# Side-chain choices in a minibinder against low molecular weight phosphotyrosine protein phosphatase

Target phosphatase: MAAGEVKSVLFVCLGNICRSPIAEAVFRKLVTDEKVENKWRIDSAATSTYEIGNPPDYRGQTCMKKHGITMNHIARQVTKDDFQTFDYILCMDESNLRDLKRKSNQVKDCKAKIELLGAYDPQKQLIIEDPYYGNEKDFETVYEQCVRCCKAFLEKPH

Starting binder, 83 residues: GAREVIREALEVIRAAIFDGELDEEKIREYKARLRAELPGASPSLRTLAKDALHLLHALERGTLKIPEPARERYEDIKERVNQ

The site combined target loops bearing Tyr50, Glu129, Tyr132 and Tyr133 with a helical stretch bearing Ser95, Arg98, Asp99 and Arg102. The binder faced it mainly through helices 3 and 4. All structures and binding effects here were inferred by computation, not observed experimentally.

## The faces of helices 3 and 4

The first round made Leu55→Lys in binder helix 3, and the model rated the variant far less likely to bind than the start. Leucine had only grazed target Tyr50, yet with lysine no reliable complex was predicted. A charge may have been costly beside that aromatic surface, though so light a contact explained little.

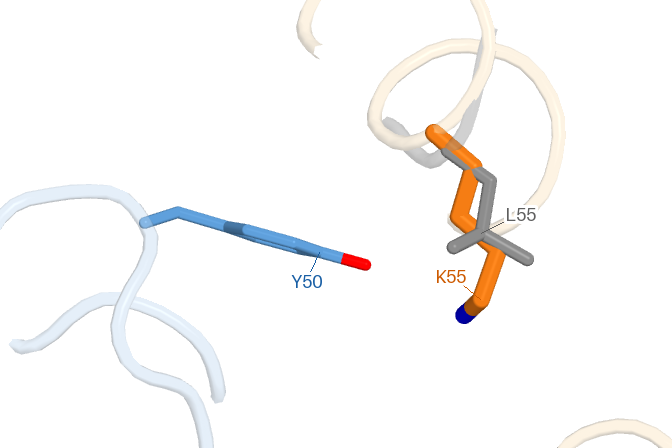
Leu55→Lys laid onto the earlier pose, with the old side chain gray, the new one orange and target Tyr50 blue. Each close-up shows one of several predicted models, with close polar atoms joined by dashes; the description keeps to bonds found in a majority of the models.

Glu79→Leu, in helix 4, was expected to reduce affinity sharply. Glutamate had formed a salt bridge with target Arg98, which leucine could not replace. That loss may explain why the model could no longer place the binder with confidence.

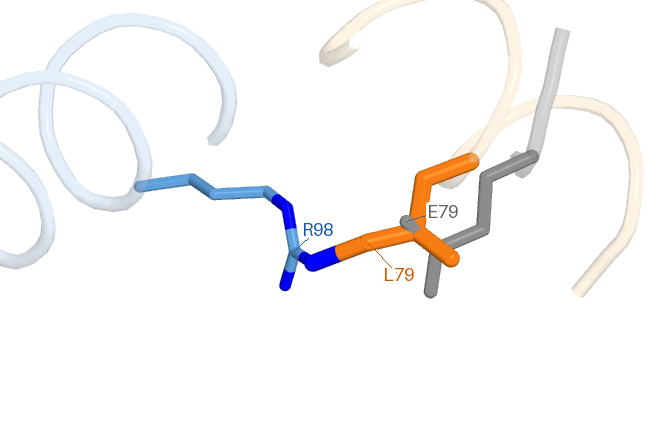
Glu79→Leu with target Arg98.

His54→Arg, in helix 3, made binding far less likely, by the model. Histidine had nestled among target Leu14, Tyr50, Tyr132 and Tyr133 while hydrogen-bonding to Asp130. Arginine gave no dependable arrangement, perhaps because it was too long and too strongly charged for that pocket.

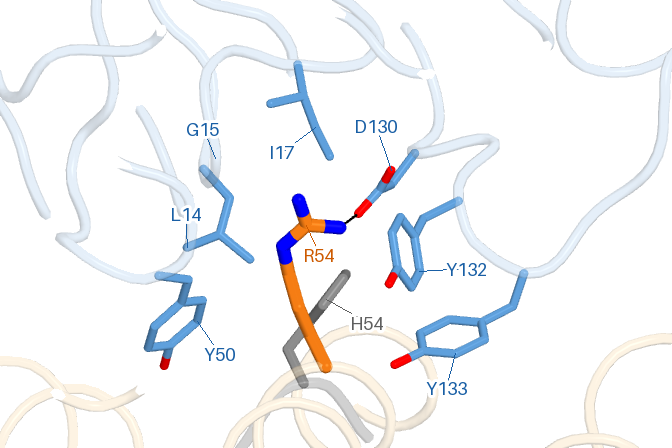
His54→Arg with target residues including Leu14, Tyr50, Asp130, Tyr132 and Tyr133.

At the same position, His54→Leu was also expected to reduce affinity greatly, and the binding mode became uncertain. Leucine offered neither a ring for the target tyrosines nor a hydrogen bond for Asp130, suggesting that hydrophobicity alone was insufficient.

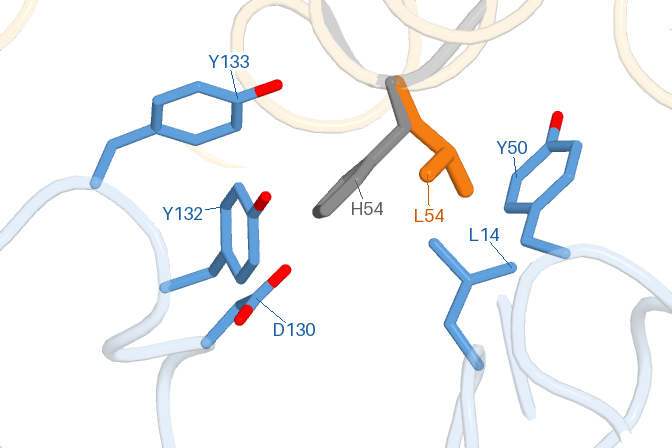
His54→Leu laid onto the earlier pose, with target Leu14, Tyr50, Asp130, Tyr132 and Tyr133.

Leu45→Asp left predicted affinity about the same and was not kept. Neither side chain at this helix 3 position touched the target consistently, which probably explained the tolerance. Elsewhere, binder Arg73 gained packing against target Tyr50, while binder Arg80 lost contact with target Ser95.

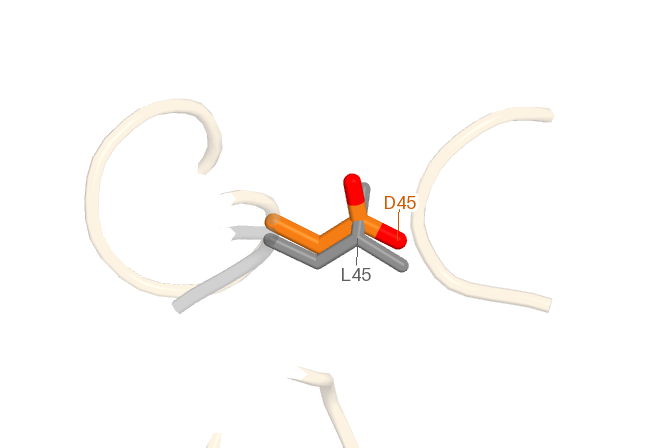
Leu45→Asp, with no target residue near enough to draw.

With Lys50→Asp, also in helix 3, the model judged binding much less likely. Lysine had paired with target Glu129 and hydrogen-bonded to the backbone of Asp130. Aspartate presumably turned attraction to this acidic loop into repulsion, and no convincing complex emerged.

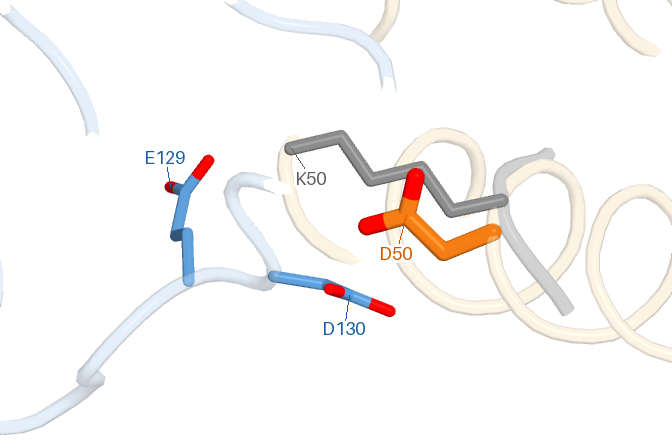
Lys50→Asp with target Glu129 and Asp130.

Asp76→Gln, in helix 4, was expected to reduce affinity steeply. The aspartate had bridged target Arg98 and Arg102, whereas the variant could not be positioned reliably. Glutamine can hydrogen-bond but is neutral, so the charge seemed to matter. The start remained the best design so far.

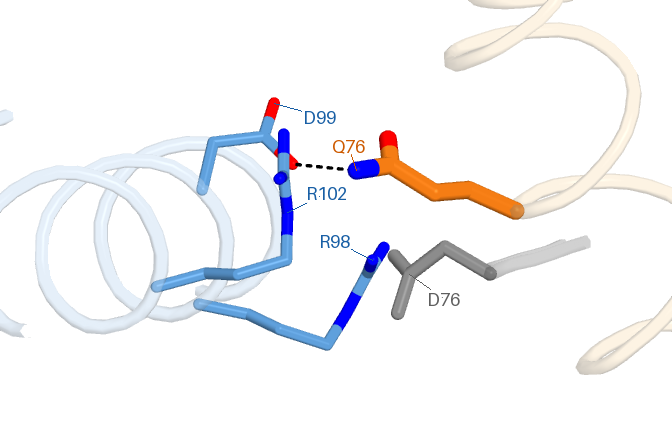
Asp76→Gln with target Arg98, Asp99 and Arg102.

## Helix 4 beside the target's Tyr50 loop

Pro69→Asp made the design more likely to bind, by the model, and was carried forward. Proline had made no lasting target contact. Aspartate lay against target Ser48 and Thr49 and hydrogen-bonded to the latter's side chain and backbone, plausibly because a carboxylate suits hydroxyl and amide donors. Binder Leu55 and Pro67 also settled against target Tyr50, and binder His57 gained a hydrogen bond to target Tyr132.

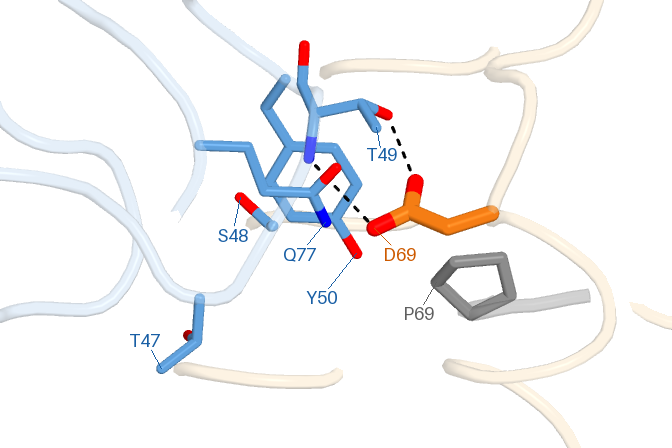
Pro69→Asp with target Thr47, Ser48, Thr49, Tyr50 and Gln77.

Added to that design, Arg73→His was expected to enhance affinity, and it too was kept. Arginine had touched target Tyr50 and formed a salt bridge with Asp99, but sat near the positive Arg102 and Lys103. Histidine packed against Ser48 and Tyr50 and hydrogen-bonded to Tyr50 and Asp99. These bonds and reduced repulsion probably outweighed the losses, which included a salt bridge from binder Glu72 to target Lys103.

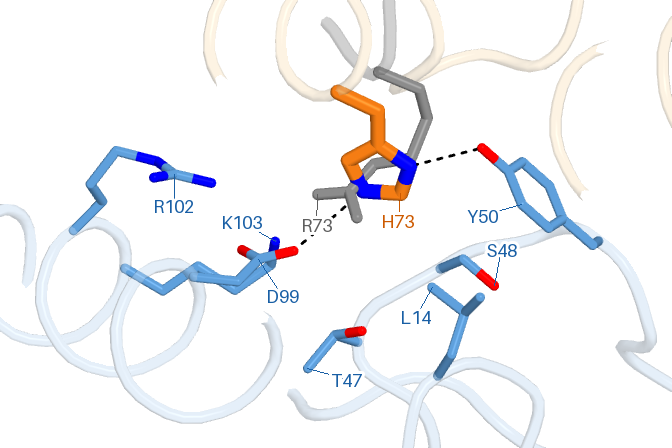
Arg73→His with target residues including Ser48, Tyr50, Asp99, Arg102 and Lys103.

The model found Pro67→Ile far less likely to bind than the best design so far. Proline had rested on target Tyr50, whereas isoleucine found no stable partner. Binder Leu55 also left Tyr50, although binder Ile66 reached it and Lys65 met target Thr49. Proline's rigidity may have helped shape the entry into helix 4.

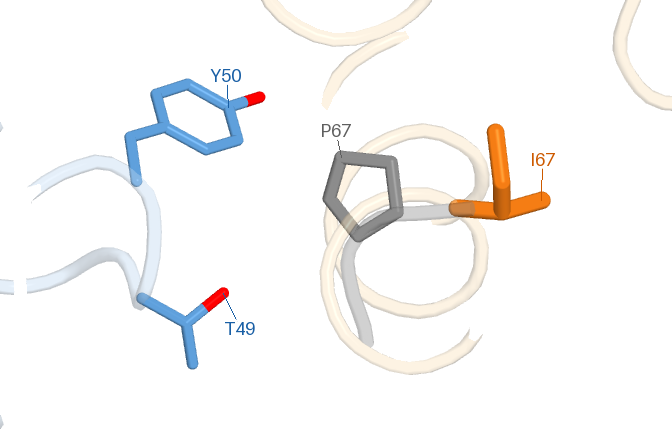
Pro67→Ile with target Thr49 and Tyr50.

## Along helix 3 and across to target Arg98

Pro43→Leu, early in helix 3, was expected to enhance affinity and joined Asp69 and His73 in the best design so far. Proline had lacked a regular partner, but leucine reached target Ile127 and Glu129, probably burying more nonpolar surface. Farther away, binder loop residue Thr63 engaged target Thr49 and Tyr50, while binder Pro67 left Tyr50 and Asp69 lost contacts with that target loop.

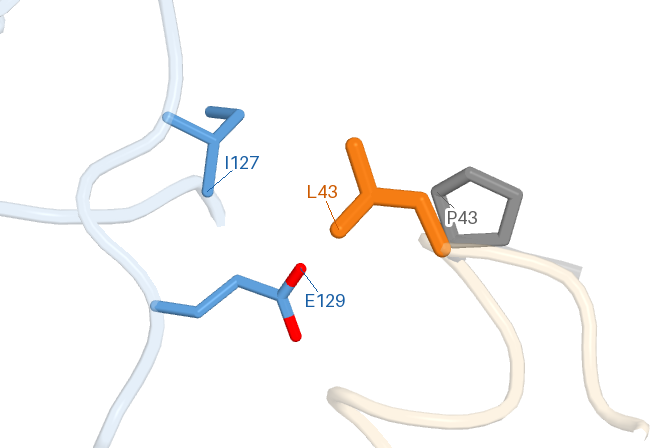
Pro43→Leu with target Ile127 and Glu129.

Asp51→Glu made binding far less likely in the model. Both acids hydrogen-bonded to target Ser95, but binder Thr63 lost its hold on target Thr49 and Tyr50. The extra methylene may have displaced helix 3, though the local contact did not explain so large an effect.

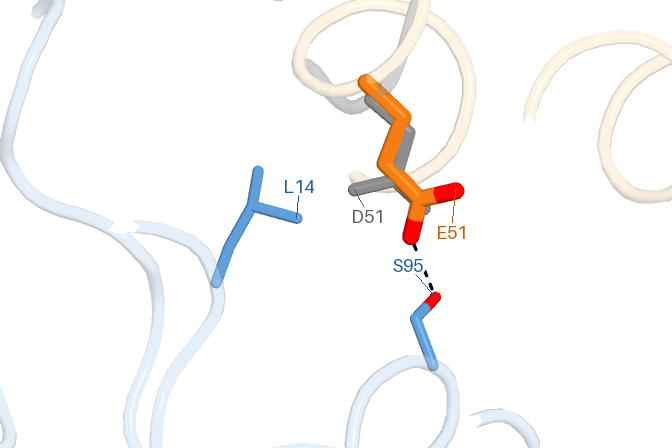
Asp51→Glu with target Leu14 and Ser95.

In helix 4, Glu79→Ser was expected to reduce affinity. The salt bridge to target Arg98 gave way to a glancing touch. Together with the earlier leucine variant, this suggested that the position needed a negative charge and that a small polar group was no substitute.

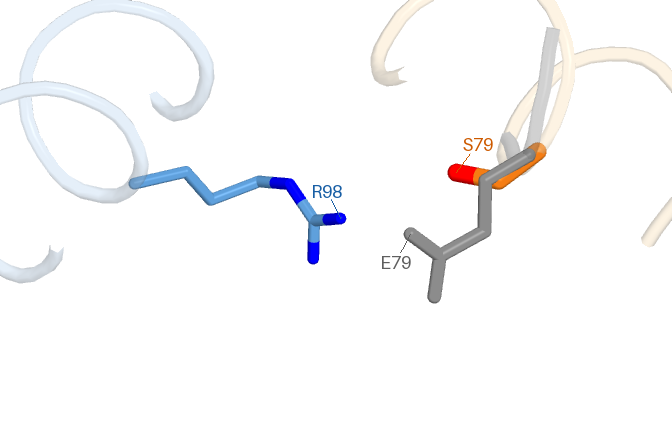
Glu79→Ser with target Arg98.

The His54→Ile round yielded a design less likely to bind, by the model. Isoleucine still contacted target Leu14, Tyr50, Tyr132 and Tyr133, but the Asp130 hydrogen bond vanished, as did binder Thr63's contacts. Histidine's combination of shape and polarity again appeared useful. The penalty was milder than leucine's, but the parent designs differed, so the two were not directly comparable.

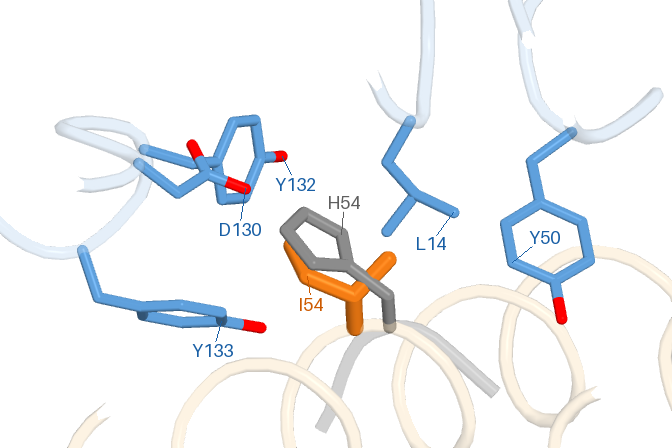
His54→Ile with target Leu14, Tyr50, Asp130, Tyr132 and Tyr133.

For Ala49→Val, in helix 3, reduced affinity was predicted. Neither residue engaged the target steadily, so direct contacts gave no explanation. Binder Thr63 lost its contacts while Asp69 gained some with target Thr49. Valine, bulkier and less suited to helices, may have disturbed the binder's own fold.

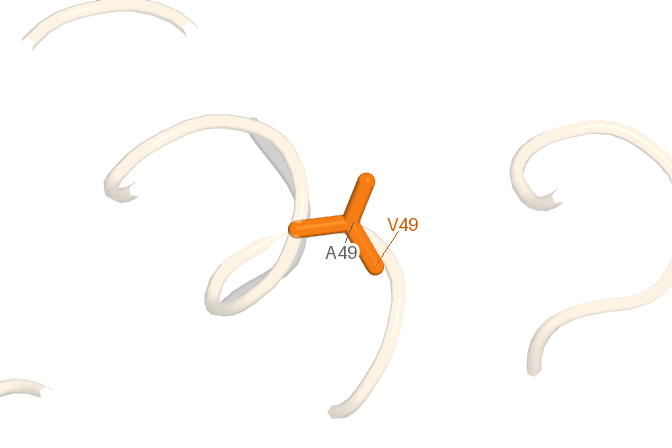
Ala49→Val, with no target residue close enough to show.

## The whole interface

The best design overall carried Pro43→Leu/Pro69→Asp/Arg73→His and was far more likely to bind than the start, by the model, with a confidently predicted interface.

Its sequence: GAREVIREALEVIRAAIFDGELDEEKIREYKARLRAELPGASLSLRTLAKDALHLLHALERGTLKIPEDAREHYEDIKERVNQ

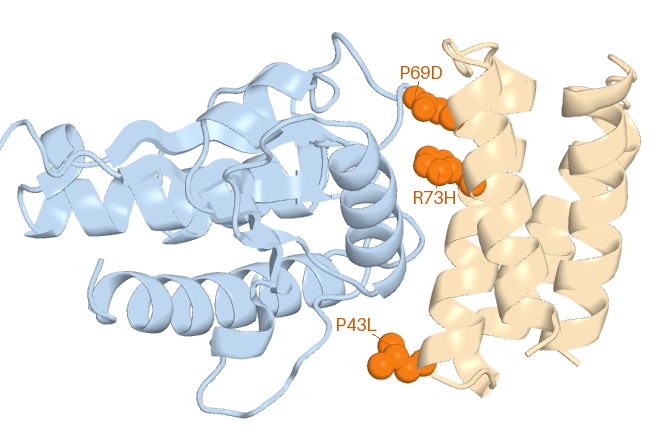
The whole complex, with the target pale blue, the binder pale orange and side chains differing from the start as orange spheres.

On binder helix 3, the predictions favored histidine at 54 for the tyrosine-lined pocket and target Asp130, a positive side chain at 50 for target Glu129, short aspartate at 51 for target Ser95, and leucines at 43 and 55 for target Ile127 and Tyr50, respectively.

On helix 4, they favored acids at 76 and 79 facing the target's arginines, histidine at 73 between target Tyr50 and Asp99, and proline at 67. Aspartate was preferred at 69, although its partners shifted, ending as target Gln77 and Lys103.

The predictions argued against removing or reversing the paired charges at binder positions 50, 76 and 79, or placing long positive side chains at 54, 55 or 73. Even modest extra bulk, as glutamate at 51 or valine at 49, was disfavored.